An acidic protein surface interrupted by exposed nonpolar side chains poses a mixed chemical problem: a binder has to cover the nonpolar groups while compensating the nearby carboxylates and amides for the water they lose. The acyl carrier protein from Novosphingobium presents such a site, formed largely by helices. All structures and binding effects described here come from calculation rather than experiment.

The target sequence is: MTVTAQAILSTIAAEAGLDEEALKPDATLEELDISSLDLASAVFALEDNFGIEVEPSDIDRSFTVSRLIDHVMSLADK

The starting binder is an antibody Fv: VH: EVKLEESGGGLVQPGGSMKLSCVASRFDFSVYIMNWVRQSPEKGLEWVAQINNGSNSYATHYAESVKGRFTISRDDSKSSVYLQMNNLRAEDTGIYYCTGPAGKNWGQGTLVTVSA VL: DIVMTQAAPSVPVTPGESVSISCRSSKSLQAYYGLSRLYWFLQRPGQSPQLLIYRASRRASGVPDRFSGSGSGTAFTLRISRVEAEDVGVYYCMQNEGGTYTFGAGTKLELK

Co-folded model of the target and the binder:
Amino acid sequence: MTVTAQAILSTIAAEAGLDEEALKPDATLEELDISSLDLASAVFALEDNFGIEVEPSDIDRSFTVSRLIDHVMSLADK
Amino acid sequence: EVKLEESGGGLVQPGGSMKLSCVASRFDFSVYIMNWVRQSPEKGLEWVAQINNGSNSYATHYAESVKGRFTISRDDSKSSVYLQMNNLRAEDTGIYYCTGPAGKNWGQGTLVTVSA
Amino acid sequence: DIVMTQAAPSVPVTPGESVSISCRSSKSLQAYYGLSRLYWFLQRPGQSPQLLIYRASRRASGVPDRFSGSGSGTAFTLRISRVEAEDVGVYYCMQNEGGTYTFGAGTKLELK
Repeated sequence: MTVTAQAILSTIAAEAGLDEEALKPDATLEELDISSLDLASAVFALEDNFGIEVEPSDIDRSFTVSRLIDHVMSLADK
Repeated sequence: EVKLEESGGGLVQPGGSMKLSCVASRFDFSVYIMNWVRQSPEKGLEWVAQINNGSNSYATHYAESVKGRFTISRDDSKSSVYLQMNNLRAEDTGIYYCTGPAGKNWGQGTLVTVSA
Repeated sequence: DIVMTQAAPSVPVTPGESVSISCRSSKSLQAYYGLSRLYWFLQRPGQSPQLLIYRASRRASGVPDRFSGSGSGTAFTLRISRVEAEDVGVYYCMQNEGGTYTFGAGTKLELK
């Protein structure tokens, strides 16, 4: 597997305007004040950067950072 | 800061071949989709080719104008992407840029001149 | 395939004025949450292109807030408020629907 959890984390942080350190694994996207628009922008960035197609209806702001990364990692292995 | 550096351009006759190289630094090259984009006075910016990462089996895509003549490849161990150009034509003349995803990063370009 | 049209090859401007540059696509570029697969680049004389606006309306890192992007579907606008001399160059729109790219022909911003 070429795409790494760190690359995904960095992308989400950049799109949300957050430092990577702020994205605690057990925090939810909602707790981090990551908007639905920021999440959508992150989905596009994952596609543009890494070729990972994330179905928007499969994720939401109640995910923890770790759950979101795990979900995206599972898609990268195609 | 990401840095991309193209090389390999020069003068070549119509029908000739040339291989361009691009070396990336300060960035985890292997995870990213990479592209070649060229520029000429007549056509402006024109996307040429794309290569995916290993997670997507290094899938490639080409502009219709170069399909069958150009081959994009990568060597992740050298943080490099290449463009093999065969059967070159005058309309292939231009500055060739290596770019990151969606044009976030651009090298300085390398000039290819196809002229008798 | 998707055709990107920038109808104006050049736009004259006086420093301090505001200016708009238009781009149209032959197919809708609209995606989720009103984001569109549309990008704006500036190429200053003698330089490589640089990304200004991504997904139609989001400014790239380091781009001043006097640059703004708007539009959806097939019609897009780059607005530059209070133009400065350093804004001179050629502006390109680009689409990446389906993962591959198509650029407009460019619009040159010139000082009057």

Numbering is sequential along each chain. Binder residues are marked HC (heavy chain) or LC (light chain), and unmarked residues belong to the target. Each mutant is compared with the parent sequence, meaning the best design at that point.

The first substitution, HC P101H, replaces a CDR-H3 proline that rests against Asp48 and Asn49 of the target. Predicted affinity falls. The histidine only grazes Asn49, and new light-chain contacts with Glu15 do not compensate. The compact proline ring probably fits this stretch of helix better than a projecting imidazole.

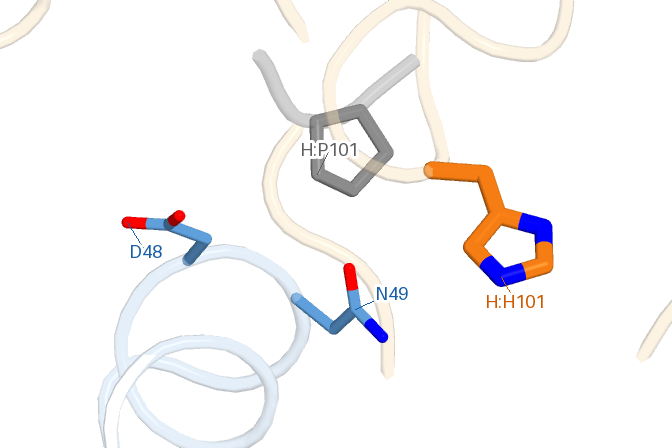
HC P101H, with the old side chain in gray, the new one in orange, and target Asp48 and Asn49 in blue. Dashes in these pictures mark polar contacts in a single prediction; the description keeps to bonds found in a majority of the models.

LC R58E reverses the charge of a CDR-L2 arginine that forms a salt bridge with Asp38 and hydrogen bonds to Ser41 and the Glu15 backbone. The calculation disfavors this mutant. Only a marginal contact with Ser41 remains at this position, and the glutamate is presumably repelled by the target's carboxylates.

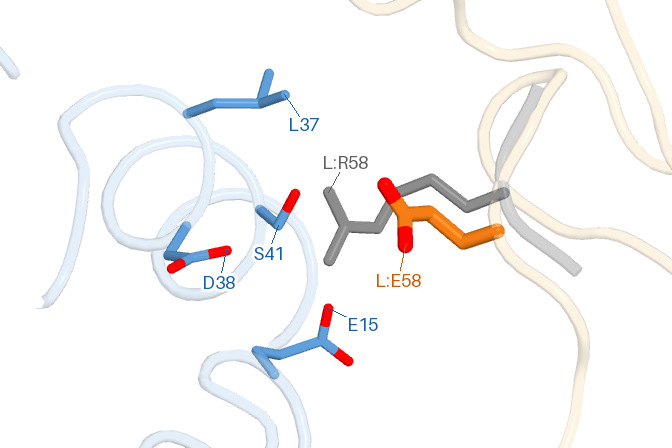
LC R58E beside target Glu15, Leu37, Asp38 and Ser41.

In CDR-H1, HC V31T alters a valine that lies against Thr2, Val3 and Phe50. The mutant has lower predicted affinity. Threonine keeps only the Phe50 contact, which suggests that exchanging a methyl for a hydroxyl sacrifices packing without earning a hydrogen bond.

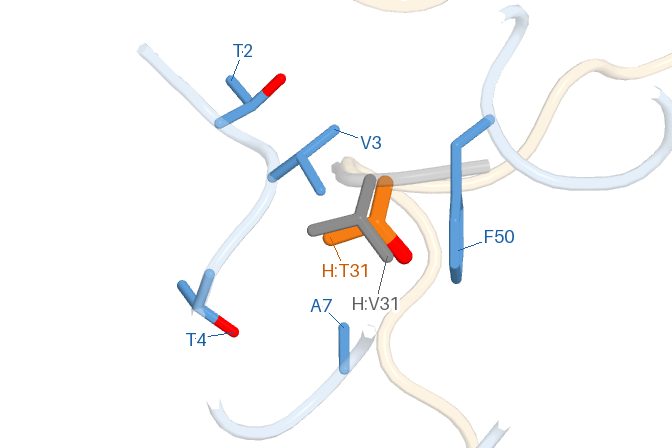
HC V31T among target Thr2, Val3, Thr4 and Phe50.

The next mutant combines HC N56G, in CDR-H2, with LC Y39I, in CDR-L1. The asparagine hydrogen bonds to the Phe50 backbone and the tyrosine to Asp48. The pair is disfavored by the calculation. Neither replacement keeps a consistent contact with the target, so the two lost hydrogen bonds are the likely cost, in unknown proportions.

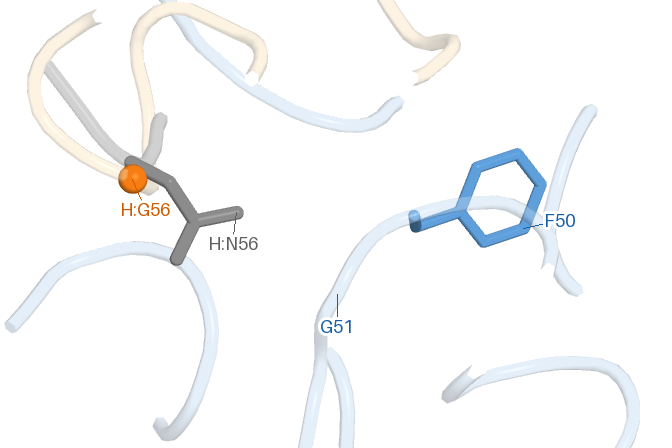
HC N56G near target Phe50 and Gly51.

HC N53D changes another CDR-H2 asparagine bonded to the Phe50 backbone, while LC Y39Q again replaces the tyrosine bonded to Asp48. Predicted affinity falls sharply. The aspartate bonds to Thr2 instead, the glutamine finds no stable partner, and LC Arg37 loses its packing against Phe44. Aspartate cannot donate a hydrogen bond to a backbone carbonyl and glutamine may be too short, so both could contribute.

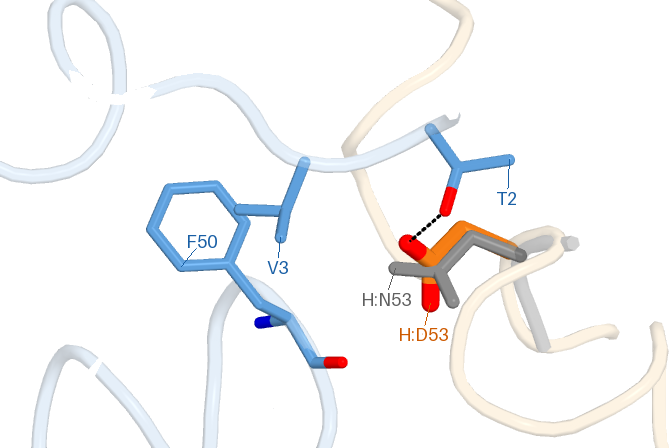
HC N53D with target Thr2, Val3 and Phe50.

HC Y32S acts on a CDR-H1 tyrosine whose ring lies against Asn49 and Phe50. The calculation strongly disfavors it. The mutant cannot be placed reliably on the target, so its contacts are unknown, but the result suggests that this ring helps anchor the complex.

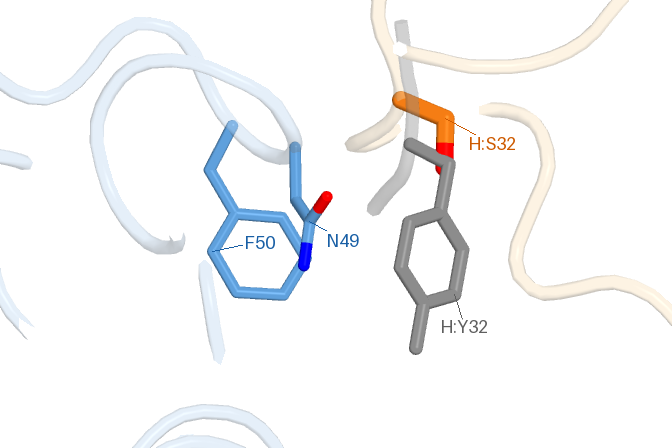
HC Y32S next to target Asn49 and Phe50.

HC N56Q and HC P101K together revisit an asparagine bonded to the Phe50 backbone and the proline against Asp48 and Asn49. Predicted affinity declines. The longer glutamine shifts its hydrogen bond to the Gly51 backbone, and lysine touches only Asn49, leaving HC Ala102 to meet Asp48. The added positive charge forms no salt bridge and may therefore do little to offset the altered fit.

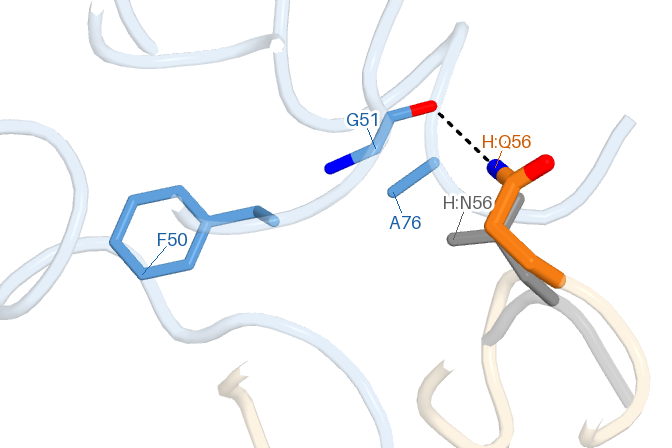
HC N56Q alongside target Phe50, Gly51 and Ala76.

HC S30D, at a CDR-H1 serine that merely brushes Thr2, is paired with LC R58V, at the arginine engaging Glu15, Asp38 and Ser41. The calculation prefers the parent sequence. Aspartate reaches Met1, but valine makes no lasting contact, and LC Arg55 loses its hydrogen bond to Ser41. As with LC R58E, removal of the arginine's polar network is a plausible cause, although the aspartate may share responsibility.

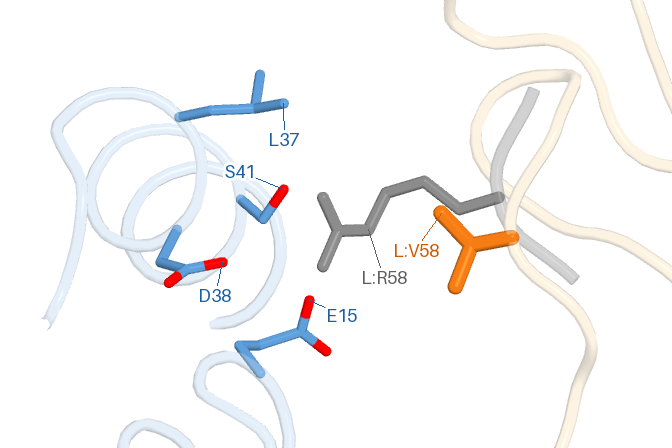
LC R58V facing target Glu15, Leu37, Asp38 and Ser41.

HC G54S changes a CDR-H2 glycine at the edge of Thr2, and the accompanying LC L35E changes a CDR-L1 leucine seated among Leu37, Ala40, Ser41 and Phe44. Computed affinity drops. Serine gains a hydrogen bond to Thr2, but glutamate retains only Phe44, and LC Arg58 lets go of Glu15 and Asp38. A carboxylate probably suits this largely nonpolar patch poorly.

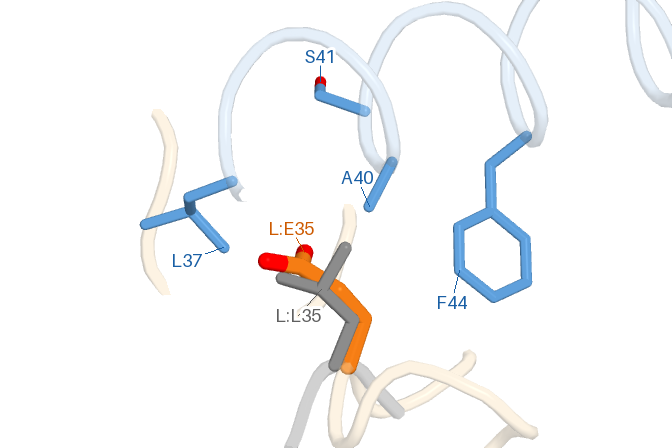
LC L35E against target Leu37, Ala40, Ser41 and Phe44.

HC N56S with LC Y39R again replaces the asparagine and tyrosine that bond to the Phe50 backbone and Asp48, respectively. This combination is disfavored by the calculation. Arginine does form a salt bridge with Asp48, but serine scarcely reaches Phe50 and Gly51, and LC Arg58 trades its Asp38 salt bridge for one with Glu15. The new ion pairs apparently fail to repay these losses.

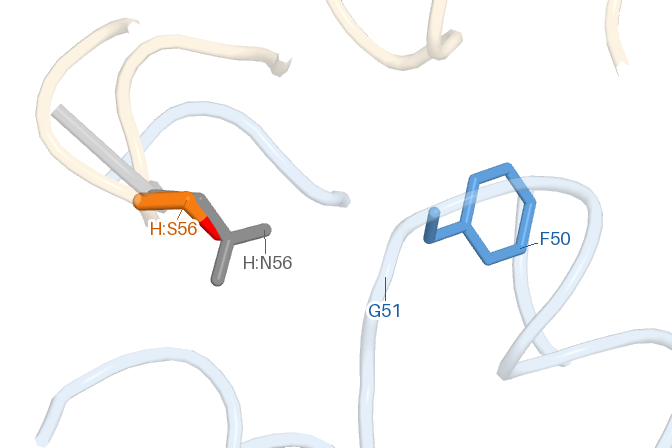
HC N56S close to target Phe50 and Gly51.

LC L35W enlarges the leucine that contacts Leu37, Ala40, Ser41 and Phe44. Predicted affinity falls below that of the parent sequence. Tryptophan covers the same four residues, while LC Arg55 and LC Arg58 lose interactions with Ser41 and new contacts appear at Glu15 and Ala45. The indole may crowd its neighbors, though the contacts offer no clear explanation.

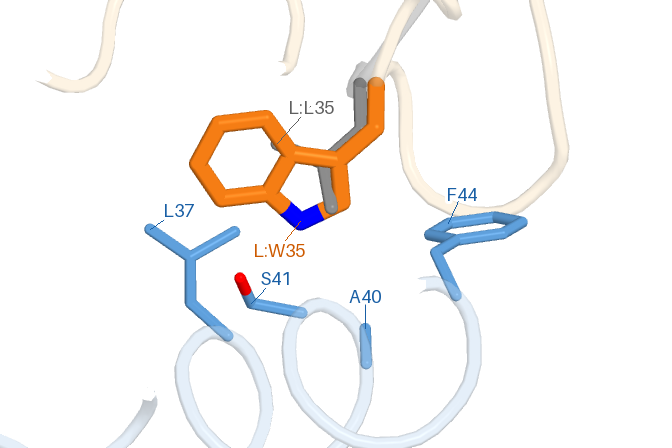
LC L35W over target Leu37, Ala40, Ser41 and Phe44.

HC V31S replaces the valine against Thr2, Val3 and Phe50, and LC Y32F removes the hydroxyl from a CDR-L1 tyrosine resting on Pro56. Predicted affinity rises, and both substitutions enter the parent sequence. Serine keeps the Val3 and Phe50 contacts and, unlike the earlier threonine, hydrogen bonds to the Thr4 backbone. HC Asp28 also gains a bond to Thr4, and the phenylalanine settles against Phe44. Either the added hydrogen bonds or the aromatic packing could account for the gain, since neither substitution is tested alone.

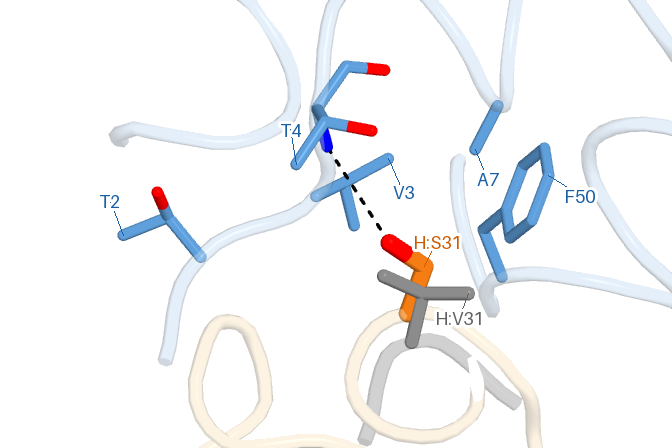
HC V31S with target Thr2, Val3, Thr4 and Phe50.

HC S31M then replaces that serine, which contacts Val3, Thr4 and Phe50, while HC N53R replaces an asparagine bonded to the Phe50 backbone. The result is a large fall in predicted affinity. Methionine touches Val3, Thr4, Ala7 and Phe50, and arginine keeps the backbone bond while lying against Val3 and Phe50. However, both hydrogen bonds to Thr4 disappear, as does that from HC Ser55 to Val3. Two long side chains may be more than this polar network can accommodate.

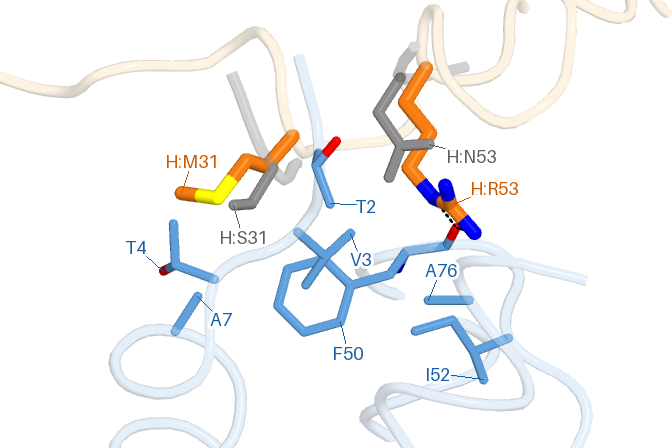
HC S31M and HC N53R around target Val3, Thr4, Ala7 and Phe50.

LC R55F exchanges a CDR-L2 arginine that forms salt bridges with Glu15 and Asp48, hydrogen bonds to Ser41 and leans on Phe44. The calculation favors this substitution, and it is carried forward. The phenyl ring lies along Ser41, Phe44, Ala45 and Asp48, and the heavy chain gains backbone hydrogen bonds with Thr2. Covering the helix face may be worth more than the salt bridges, particularly as Glu15 and Asp48 have other partners.

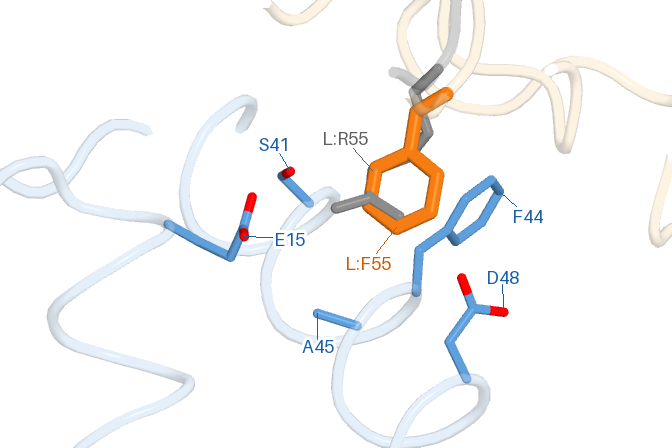
LC R55F among target Glu15, Ser41, Phe44, Ala45 and Asp48.

HC S30H is combined with LC R37Y. In the parent sequence, the serine bonds through its backbone to Thr2, while the CDR-L1 arginine forms salt bridges with Glu47 and Asp48, lies against Phe44 and bonds to its backbone. Predicted affinity falls steeply. No reliable binding arrangement emerges, so the cause is uncertain, but the arginine has considerably more interactions to lose.

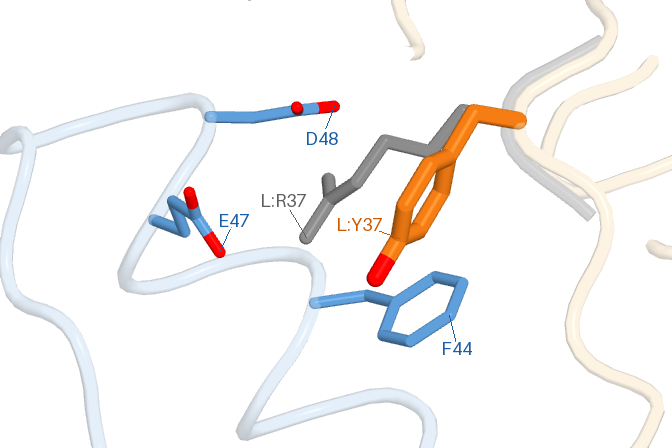
LC R37Y superimposed on the parent's pose, with target Phe44, Glu47 and Asp48.

The best design overall therefore carries HC V31S, LC Y32F and LC R55F. The calculation strongly favors it over the starting antibody and models its interface with confidence.

Its sequence is: VH: EVKLEESGGGLVQPGGSMKLSCVASRFDFSSYIMNWVRQSPEKGLEWVAQINNGSNSYATHYAESVKGRFTISRDDSKSSVYLQMNNLRAEDTGIYYCTGPAGKNWGQGTLVTVSA VL: DIVMTQAAPSVPVTPGESVSISCRSSKSLQAFYGLSRLYWFLQRPGQSPQLLIYFASRRASGVPDRFSGSGSGTAFTLRISRVEAEDVGVYYCMQNEGGTYTFGAGTKLELK

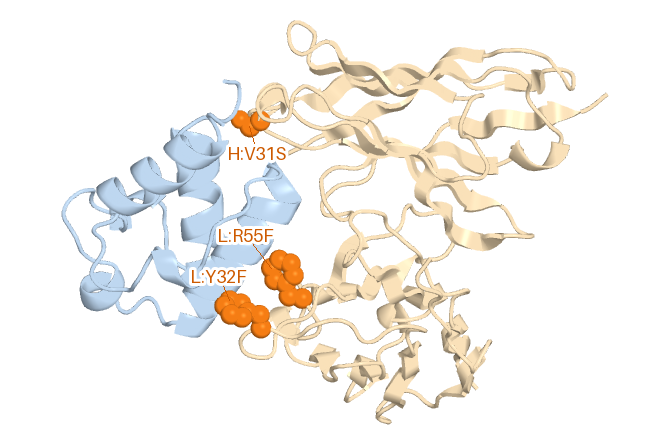
The final complex, with the target in pale blue, the binder in pale orange, and side chains that differ from the start as orange spheres.

On this target, the predictions favor nonpolar packing around Phe44, bordered by well-placed partners for the carboxylates. LC Phe32, LC Leu35 and LC Phe55 supply the packing, LC Arg37 and LC Arg58 the salt bridges, and LC Tyr39 and LC Asn96 hydrogen bonds to Asp48. Around Asn49 and Phe50, they favor the aromatic HC Tyr32 and compact HC Pro101, with HC Ile33, HC Asn53 and HC Asn56 bonding to the target backbone. A small hydrogen-bonding residue, HC Ser31, appears to suit the target's N-terminus.

Mutants that add carboxylates, put bulkier side chains into closely fitted positions or shorten hydrogen bond donors are disfavored, although several of these inferences rest on paired substitutions. Positive charge is not automatically rewarded by this acidic surface either: over the helix face at Phe44 and Ala45, the predictions prefer a phenyl ring to an arginine.